# Nanobody variants against mouse Tldc2

A loop phenylalanine, lying between two short arginine-bearing helices, marked the site on mouse TLD domain-containing protein 2 (Tldc2) where this nanobody was modelled. All structures and binding effects here were computed, and none was measured.

Target sequence: MEDTLSGEEGEEEEEEEPAPAPAPQDPVEPQLTEASQVLGASEIKQLSLHLPPRVTGHPWSLVFCTSRDGFSLRRLYRQMEGHSGPVLLLLRDQDGQMFGAFSSSAIRLSKGFYGTGETFLFSFSPQLKVFKWTGHNSFFVKGDLDSLMMGSGSGQFGLWLDGDLYHGGSYPCATFNNEVLARREQFCIKELEAWVLS

Starting nanobody: EVQLLESGGGEVQPGGSLRLSCAASGFTFSDYEISWYRQAPGKQREWVSTIYSGGSTQYAESVKGRFTISRDNAKNTLYLQMSSLRAEDTAVYYCATDEYTLSKDTYVDFTYWGQGTLVTVKP

The predicted pose of the binder on its target:
Amino acid sequence: MEDTLSGEEGEEEEEEEPAPAPAPQDPVEPQLTEASQVLGASEIKQLSLHLPPRVTGHPWSLVFCTSRDGFSLRRLYRQMEGHSGPVLLLLRDQDGQMFGAFSSSAIRLSKGFYGTGETFLFSFSPQLKVFKWTGHNSFFVKGDLDSLMMGSGSGQFGLWLDGDLYHGGSYPCATFNNEVLARREQFCIKELEAWVLS
Amino acid sequence: EVQLLESGGGEVQPGGSLRLSCAASGFTFSDYEISWYRQAPGKQREWVSTIYSGGSTQYAESVKGRFTISRDNAKNTLYLQMSSLRAEDTAVYYCATDEYTLSKDTYVDFTYWGQGTLVTVKP
């Protein structure tokens, strides 16, 4: 039988803590390949605590921003080519509101909705709110030539971006049970950034 | 074949003006957004301005109020009117567009760039 498995069974003295008291914290702050023009260090740290474990320790690589690459959804799709995701979309609107989305996979043209329940919307008002998947539908991301949608249901979109990446909208939707992400349902984008976290 | 041909570059004094043109062929020009980019020596190419198919426009902050993008769909030509030019506007200027064609269930896309036209703003 198993004769060597019973070795070293000693009795120890009393110990104050029988096991280490682990601090299940995210010990690694995200490393960005360049500075964000949407979020500061505090916002980045707060948001990173809500990201799925599979992106922990991966740098955030900026693959698109409107000030460098242009206000164009078509340009965003182009810059996404060759990346599998996941993706973080960071937006700041003309009112200075910061919000966006985490997509489980790359932003791309699609015939229908795609993605997984890891996808979420978020806003800073000024505290971070994260709107996770409700489980009511699977309408995570849909990329059309002239619009990008994240979250849907009952005729409303959680986050909608026009082909010009300047006009957008946000409504509560069944996918995320989100609040309006901006100060008002319709907004103009001052800066949009797309970061790949793989 | 998509072709984009820039012209109108040259040397100009600070505060001067130039008008760039981009002649387009090989696609339905009026259906597409089209943009100007520029690249200074030793720097990354950067976005300057976009005009959309419906005629609305967007500009980089560094050129707002000084540059005007326009299009003439009848001539398949994109323009950039540059005024109040500065030394930092010295660059090769490119026009570019993305073409998308739906093939079965998948979009097929290409980015097309012109060969560029040099603008030099001399001290």

Numbering is sequential along each chain and follows no antibody scheme. Each variant was made from the best design up to that point, called the template, and compared with it.

## 1. T111W

The binder's T111, in CDR3, hydrogen-bonded to the target's helical residues R75 and R78. Replacing it with tryptophan left predicted binding essentially unchanged, and the template stayed as it was.

The indole lay against both arginines without those hydrogen bonds. Elsewhere, binder Y107 gained a hydrogen bond to target E81, while binder D105 lost its salt bridge to target K111. Gains and losses may have roughly cancelled.

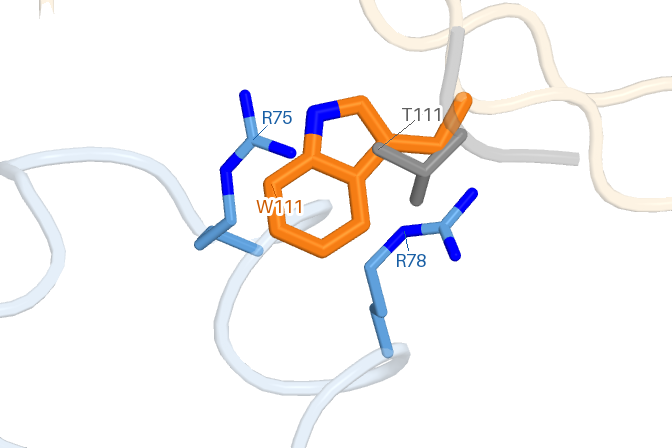
T111W beside target R75 and R78, with the old side chain in gray, the new one in orange and target residues in blue. Each close-up shows one of several predicted models, with close polar atoms joined by dashes; the discussion ignores those that don't recur across predictions.

## 2. T111Q

The same threonine, bonded to target R75 and R78, was changed to the longer but still polar glutamine. This edit was predicted to be tolerated, with no clear advantage, and was not kept.

Q111 rested against R78 and hydrogen-bonded to it, while binder W113 picked up contact with R75. Both arginines thus stayed engaged, which could explain the similar ranking.

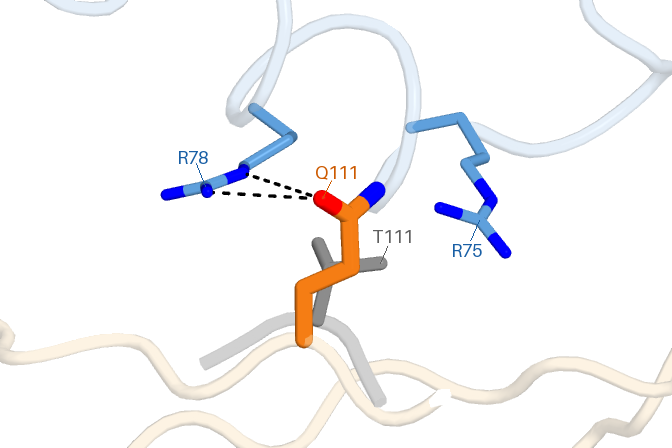
The T111Q edit with target residues R75 and R78.

## 3. E33M

In CDR1, the binder's E33 formed a hydrogen bond with target S72. The variant with methionine here ranked far lower and was dropped.

It had no reliable binding pose, so its contacts could not be interpreted. Methionine has about the reach of glutamate but is a poor hydrogen-bond acceptor, suggesting that the polar link to S72 helped position the binder.

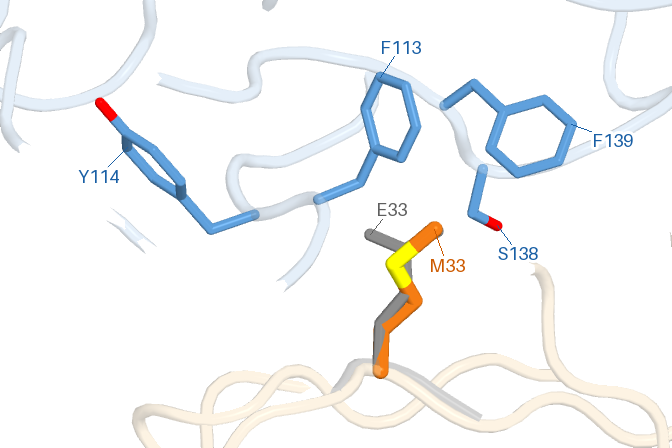
E33M, with the old binder laid onto the new pose and target F113, Y114, S138 and F139 drawn.

## 4. Y100R

Binder Y100, in CDR3, lay against target R74, L109 and L145 and hydrogen-bonded to the R74 backbone. Arginine in its place was predicted to be severely damaging, so the tyrosine stayed.

The variant could not be placed on the target with confidence. A likely reason is that a ring suited to the two leucines gave way to a flexible cation beside an already positive helix.

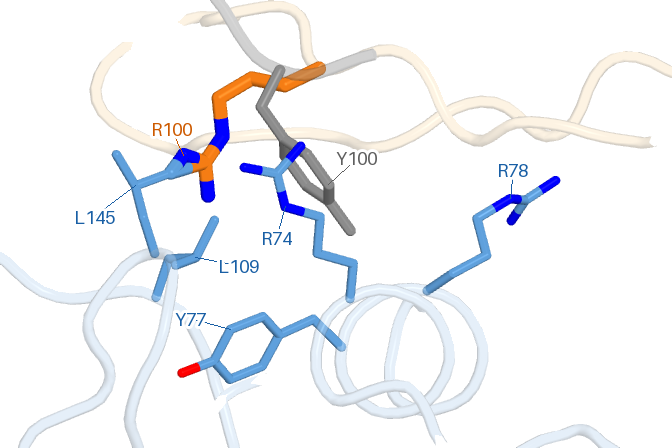
Y100R among target residues R74, Y77, R78, L109 and L145.

## 5. T111S

Changing binder T111 to serine removed a methyl group but preserved a hydroxyl at the position bonded to target R75 and R78. Predicted binding improved, and this variant became the template.

In this model, S111 simply leaned against R78, without the threonine's hydrogen bonds. The contacts do not explain the gain, though a smaller, unbranched side chain may fit more easily beside the arginines.

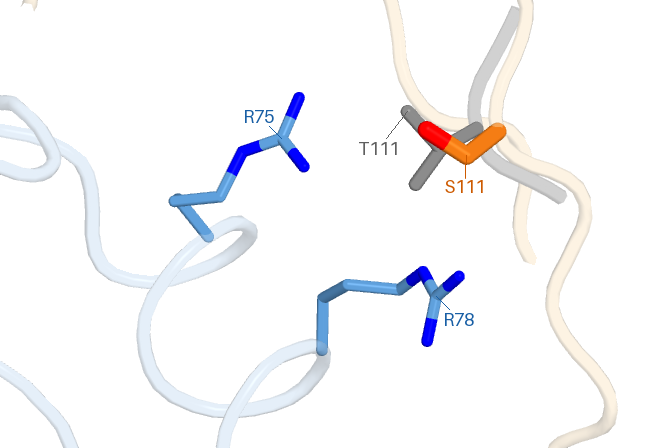
T111S shown against target R75 and R78.

## 6. Q58Y

The binder's Q58, in CDR2, sat against the target's loop aromatics F71 and Y166. With tyrosine there, the variant was far inferior by the score and was set aside.

No dependable pose emerged. Adding a ring next to other rings can look attractive, but there may have been too little room for one.

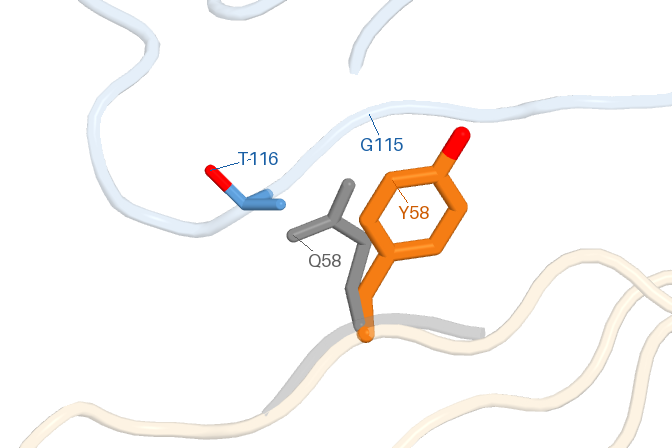
Q58Y, with the old binder superposed on the new pose and target G115 and T116 shown.

## 7. Q58K

Lysine was substituted for the same glutamine next to target F71 and Y166. Predicted binding was sharply reduced, and the template kept Q58.

K58 still touched both rings, while binder Y52 lost its hydrogen bond to the backbone of target D164. That modest change hardly accounts for so large a drop. Partly burying a long, charged side chain may have been the greater cost.

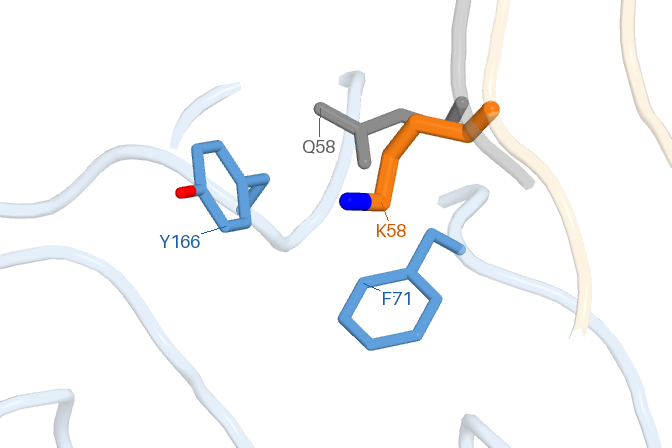
Q58K alongside target F71 and Y166.

## 8. Q58V

Valine, short and hydrophobic, replaced binder Q58 at its contact with target F71 and Y166. The variant ranked far below the template and was not retained.

Its placement on the target was uncertain. Excess length could not have been the problem, so the loss of the amide, or branching close to the backbone, is a more plausible cause.

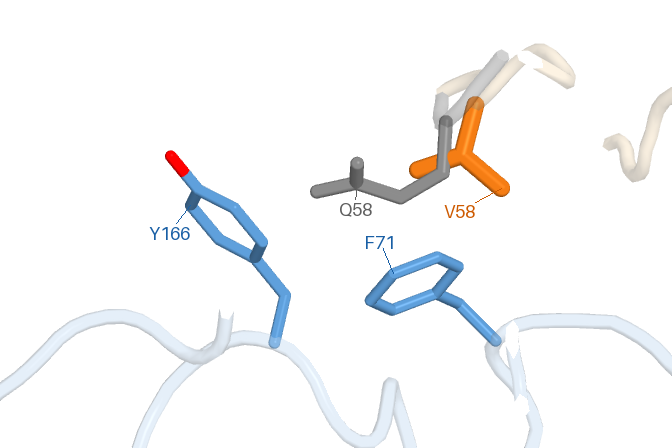
The Q58V edit with the target's F71 and Y166.

## 9. Q58N

Asparagine shortened binder Q58, the neighbour of target F71 and Y166, by one methylene. The variant ranked slightly higher and became the template, now carrying T111S+Q58N.

N58 only grazed the two rings, so extra contact did not explain the small gain. Taken with the tyrosine, lysine and valine results, it suggests that this position suited a compact, neutral amide.

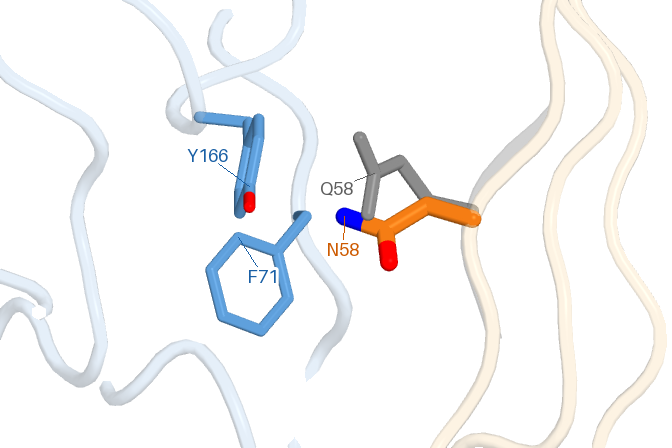
Q58N near target F71 and Y166.

## 10. Y52L

Binder Y52, in CDR2, hydrogen-bonded to the backbone of target F71 and rested on target D164. Exchanging it for leucine greatly reduced predicted binding, and the edit was discarded.

The resulting pose was too uncertain to read. Leucine has neither the hydroxyl nor the flat ring of tyrosine, and this variant could not show which loss mattered more.

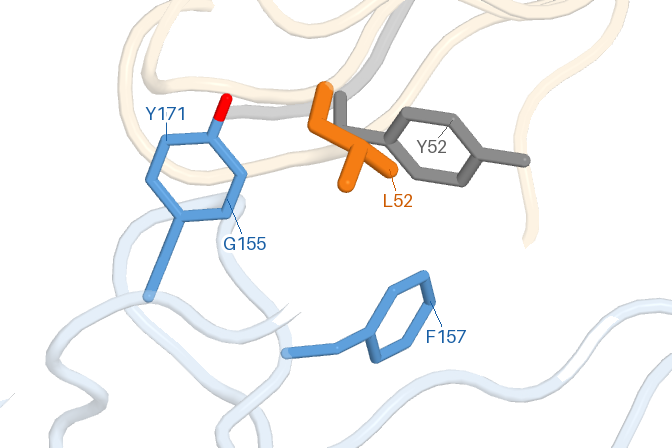
Y52L, with the old binder overlaid on the new pose and target G155, F157 and Y171 drawn.

## 11. D109N

In CDR3, binder D109 made a salt bridge with target R78 while lying close to the negatively charged target E81. Its neutral counterpart, asparagine, was predicted to be highly advantageous. The template became T111S+Q58N+D109N.

N109 hydrogen-bonded to R78 and lay against both R78 and E81, and binder S111 now hydrogen-bonded to R78 as well. The amide probably removed repulsion from E81 while keeping a polar link to the arginine. A salt bridge can be worth giving up when it holds like charges close together.

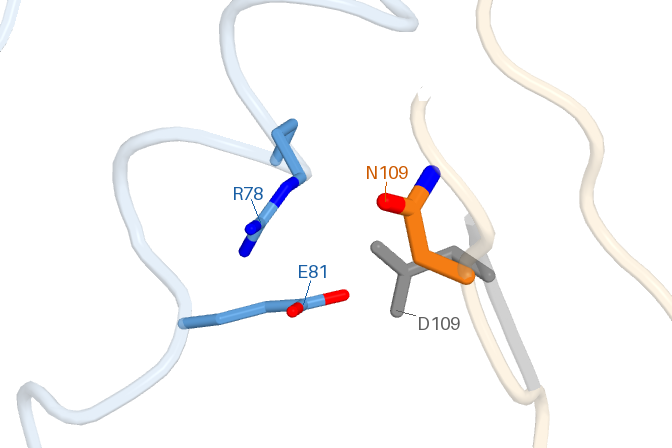
D109N with target residues R78 and E81.

## 12. S111A

In the updated template, binder S111 was modelled with hydrogen bonds to target R75 and R78. The alanine variant, which lacked its hydroxyl, was inferior by the score, so serine remained.

A111 made only glancing contact with the arginines. Binder Y37 and D98 formed new interactions with R75 and R78, respectively, but other contacts disappeared, including that of binder N109 with target E81. Small size alone apparently was not enough, and the hydroxyl seemed to contribute.

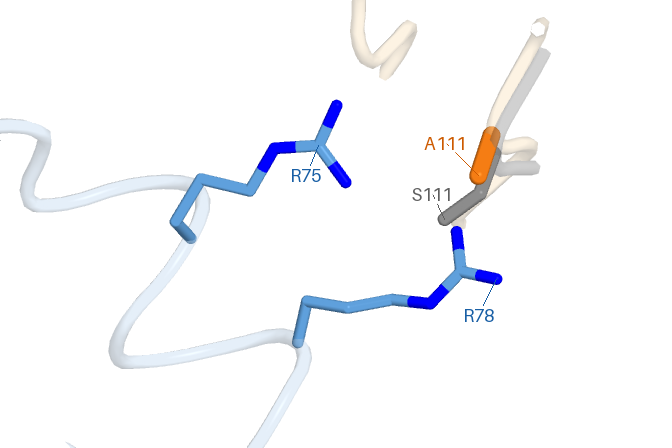
S111A next to target R75 and R78.

## 13. E33S

Binder E33, the hydrogen-bond partner of target S72, was shortened to serine. Predicted binding was much reduced, and glutamate was retained.

S33 had no consistent contact with the target. Binder Y37 and Q44 also lost their packing against target D69 and R68, and a new salt bridge from binder E61 to target K190 did not compensate. Methionine had offered length and serine polarity, so the position probably needed both.

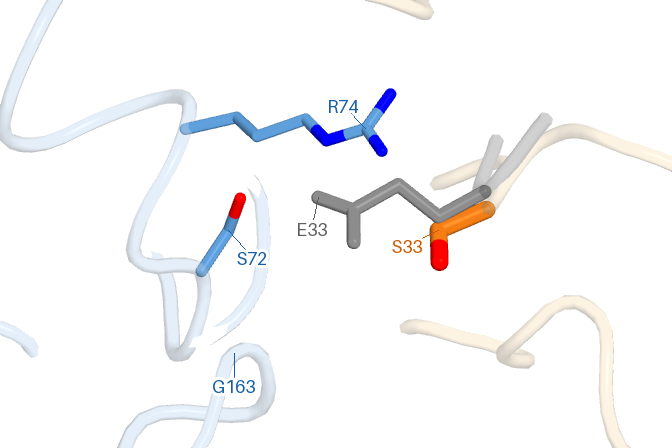
E33S with target S72, R74 and G163.

## 14. Y107T

The binder's Y107, in CDR3, rested on target L109. Threonine at this position ranked lower and was not carried forward.

T107 still reached L109, but packing was lost between binder W47 and target D69, and between binder N109 and target E81. The larger ring may have covered the leucine better or helped support CDR3.

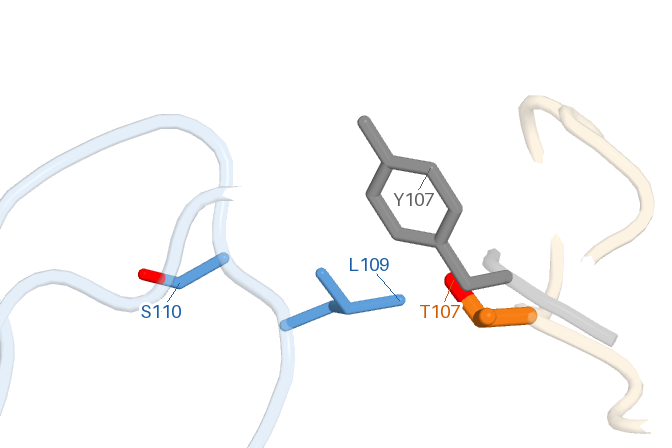
Y107T beside target L109 and S110.

## The best design and what the target favored

The best design was T111S+Q58N+D109N, which ranked far above the start and had a confidently predicted interface.

Final nanobody: EVQLLESGGGEVQPGGSLRLSCAASGFTFSDYEISWYRQAPGKQREWVSTIYSGGSTNYAESVKGRFTISRDNAKNTLYLQMSSLRAEDTAVYYCATDEYTLSKDTYVNFSYWGQGTLVTVKP

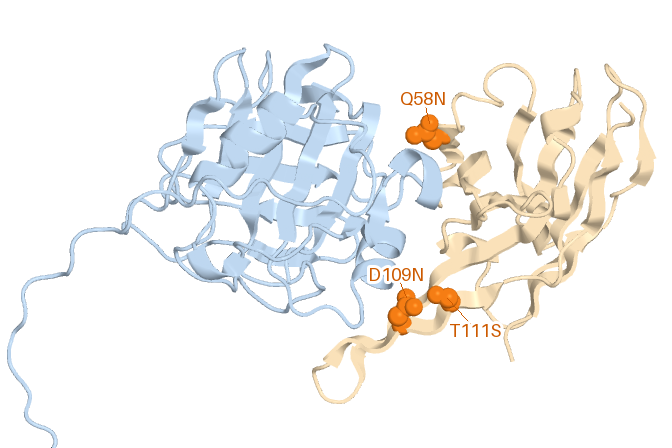
The whole final complex, with the target in pale blue, the binder in pale orange and the side chains that differ from the start as orange spheres.

Around the target's F71 loop, the predictions favored a long hydrogen-bond acceptor at binder position 33, where glutamate reached S72. They also favored tyrosine at 52 to bond with the F71 backbone, and a neutral amide at 58, with asparagine slightly ahead of glutamine. Binder framework residues Y37, Q44 and W47 covered target R68 through F71, although no variant tested them.

Along the target's arginine-rich helix and nearby leucines, the predictions favored tyrosines at binder positions 100 and 107, neutral asparagine at 109 and a small hydroxyl at 111, where larger residues were merely tolerated. Binder D98 and D105 supplied salt bridges to target R75 and K111, also untested.

The predictions argued against bulk, positive charge or valine at binder position 58, against replacing E33 or the tested tyrosines, and against removing the hydroxyl from S111. They also disfavored an acid at 109, where a neutral partner could engage target R78 without repelling E81.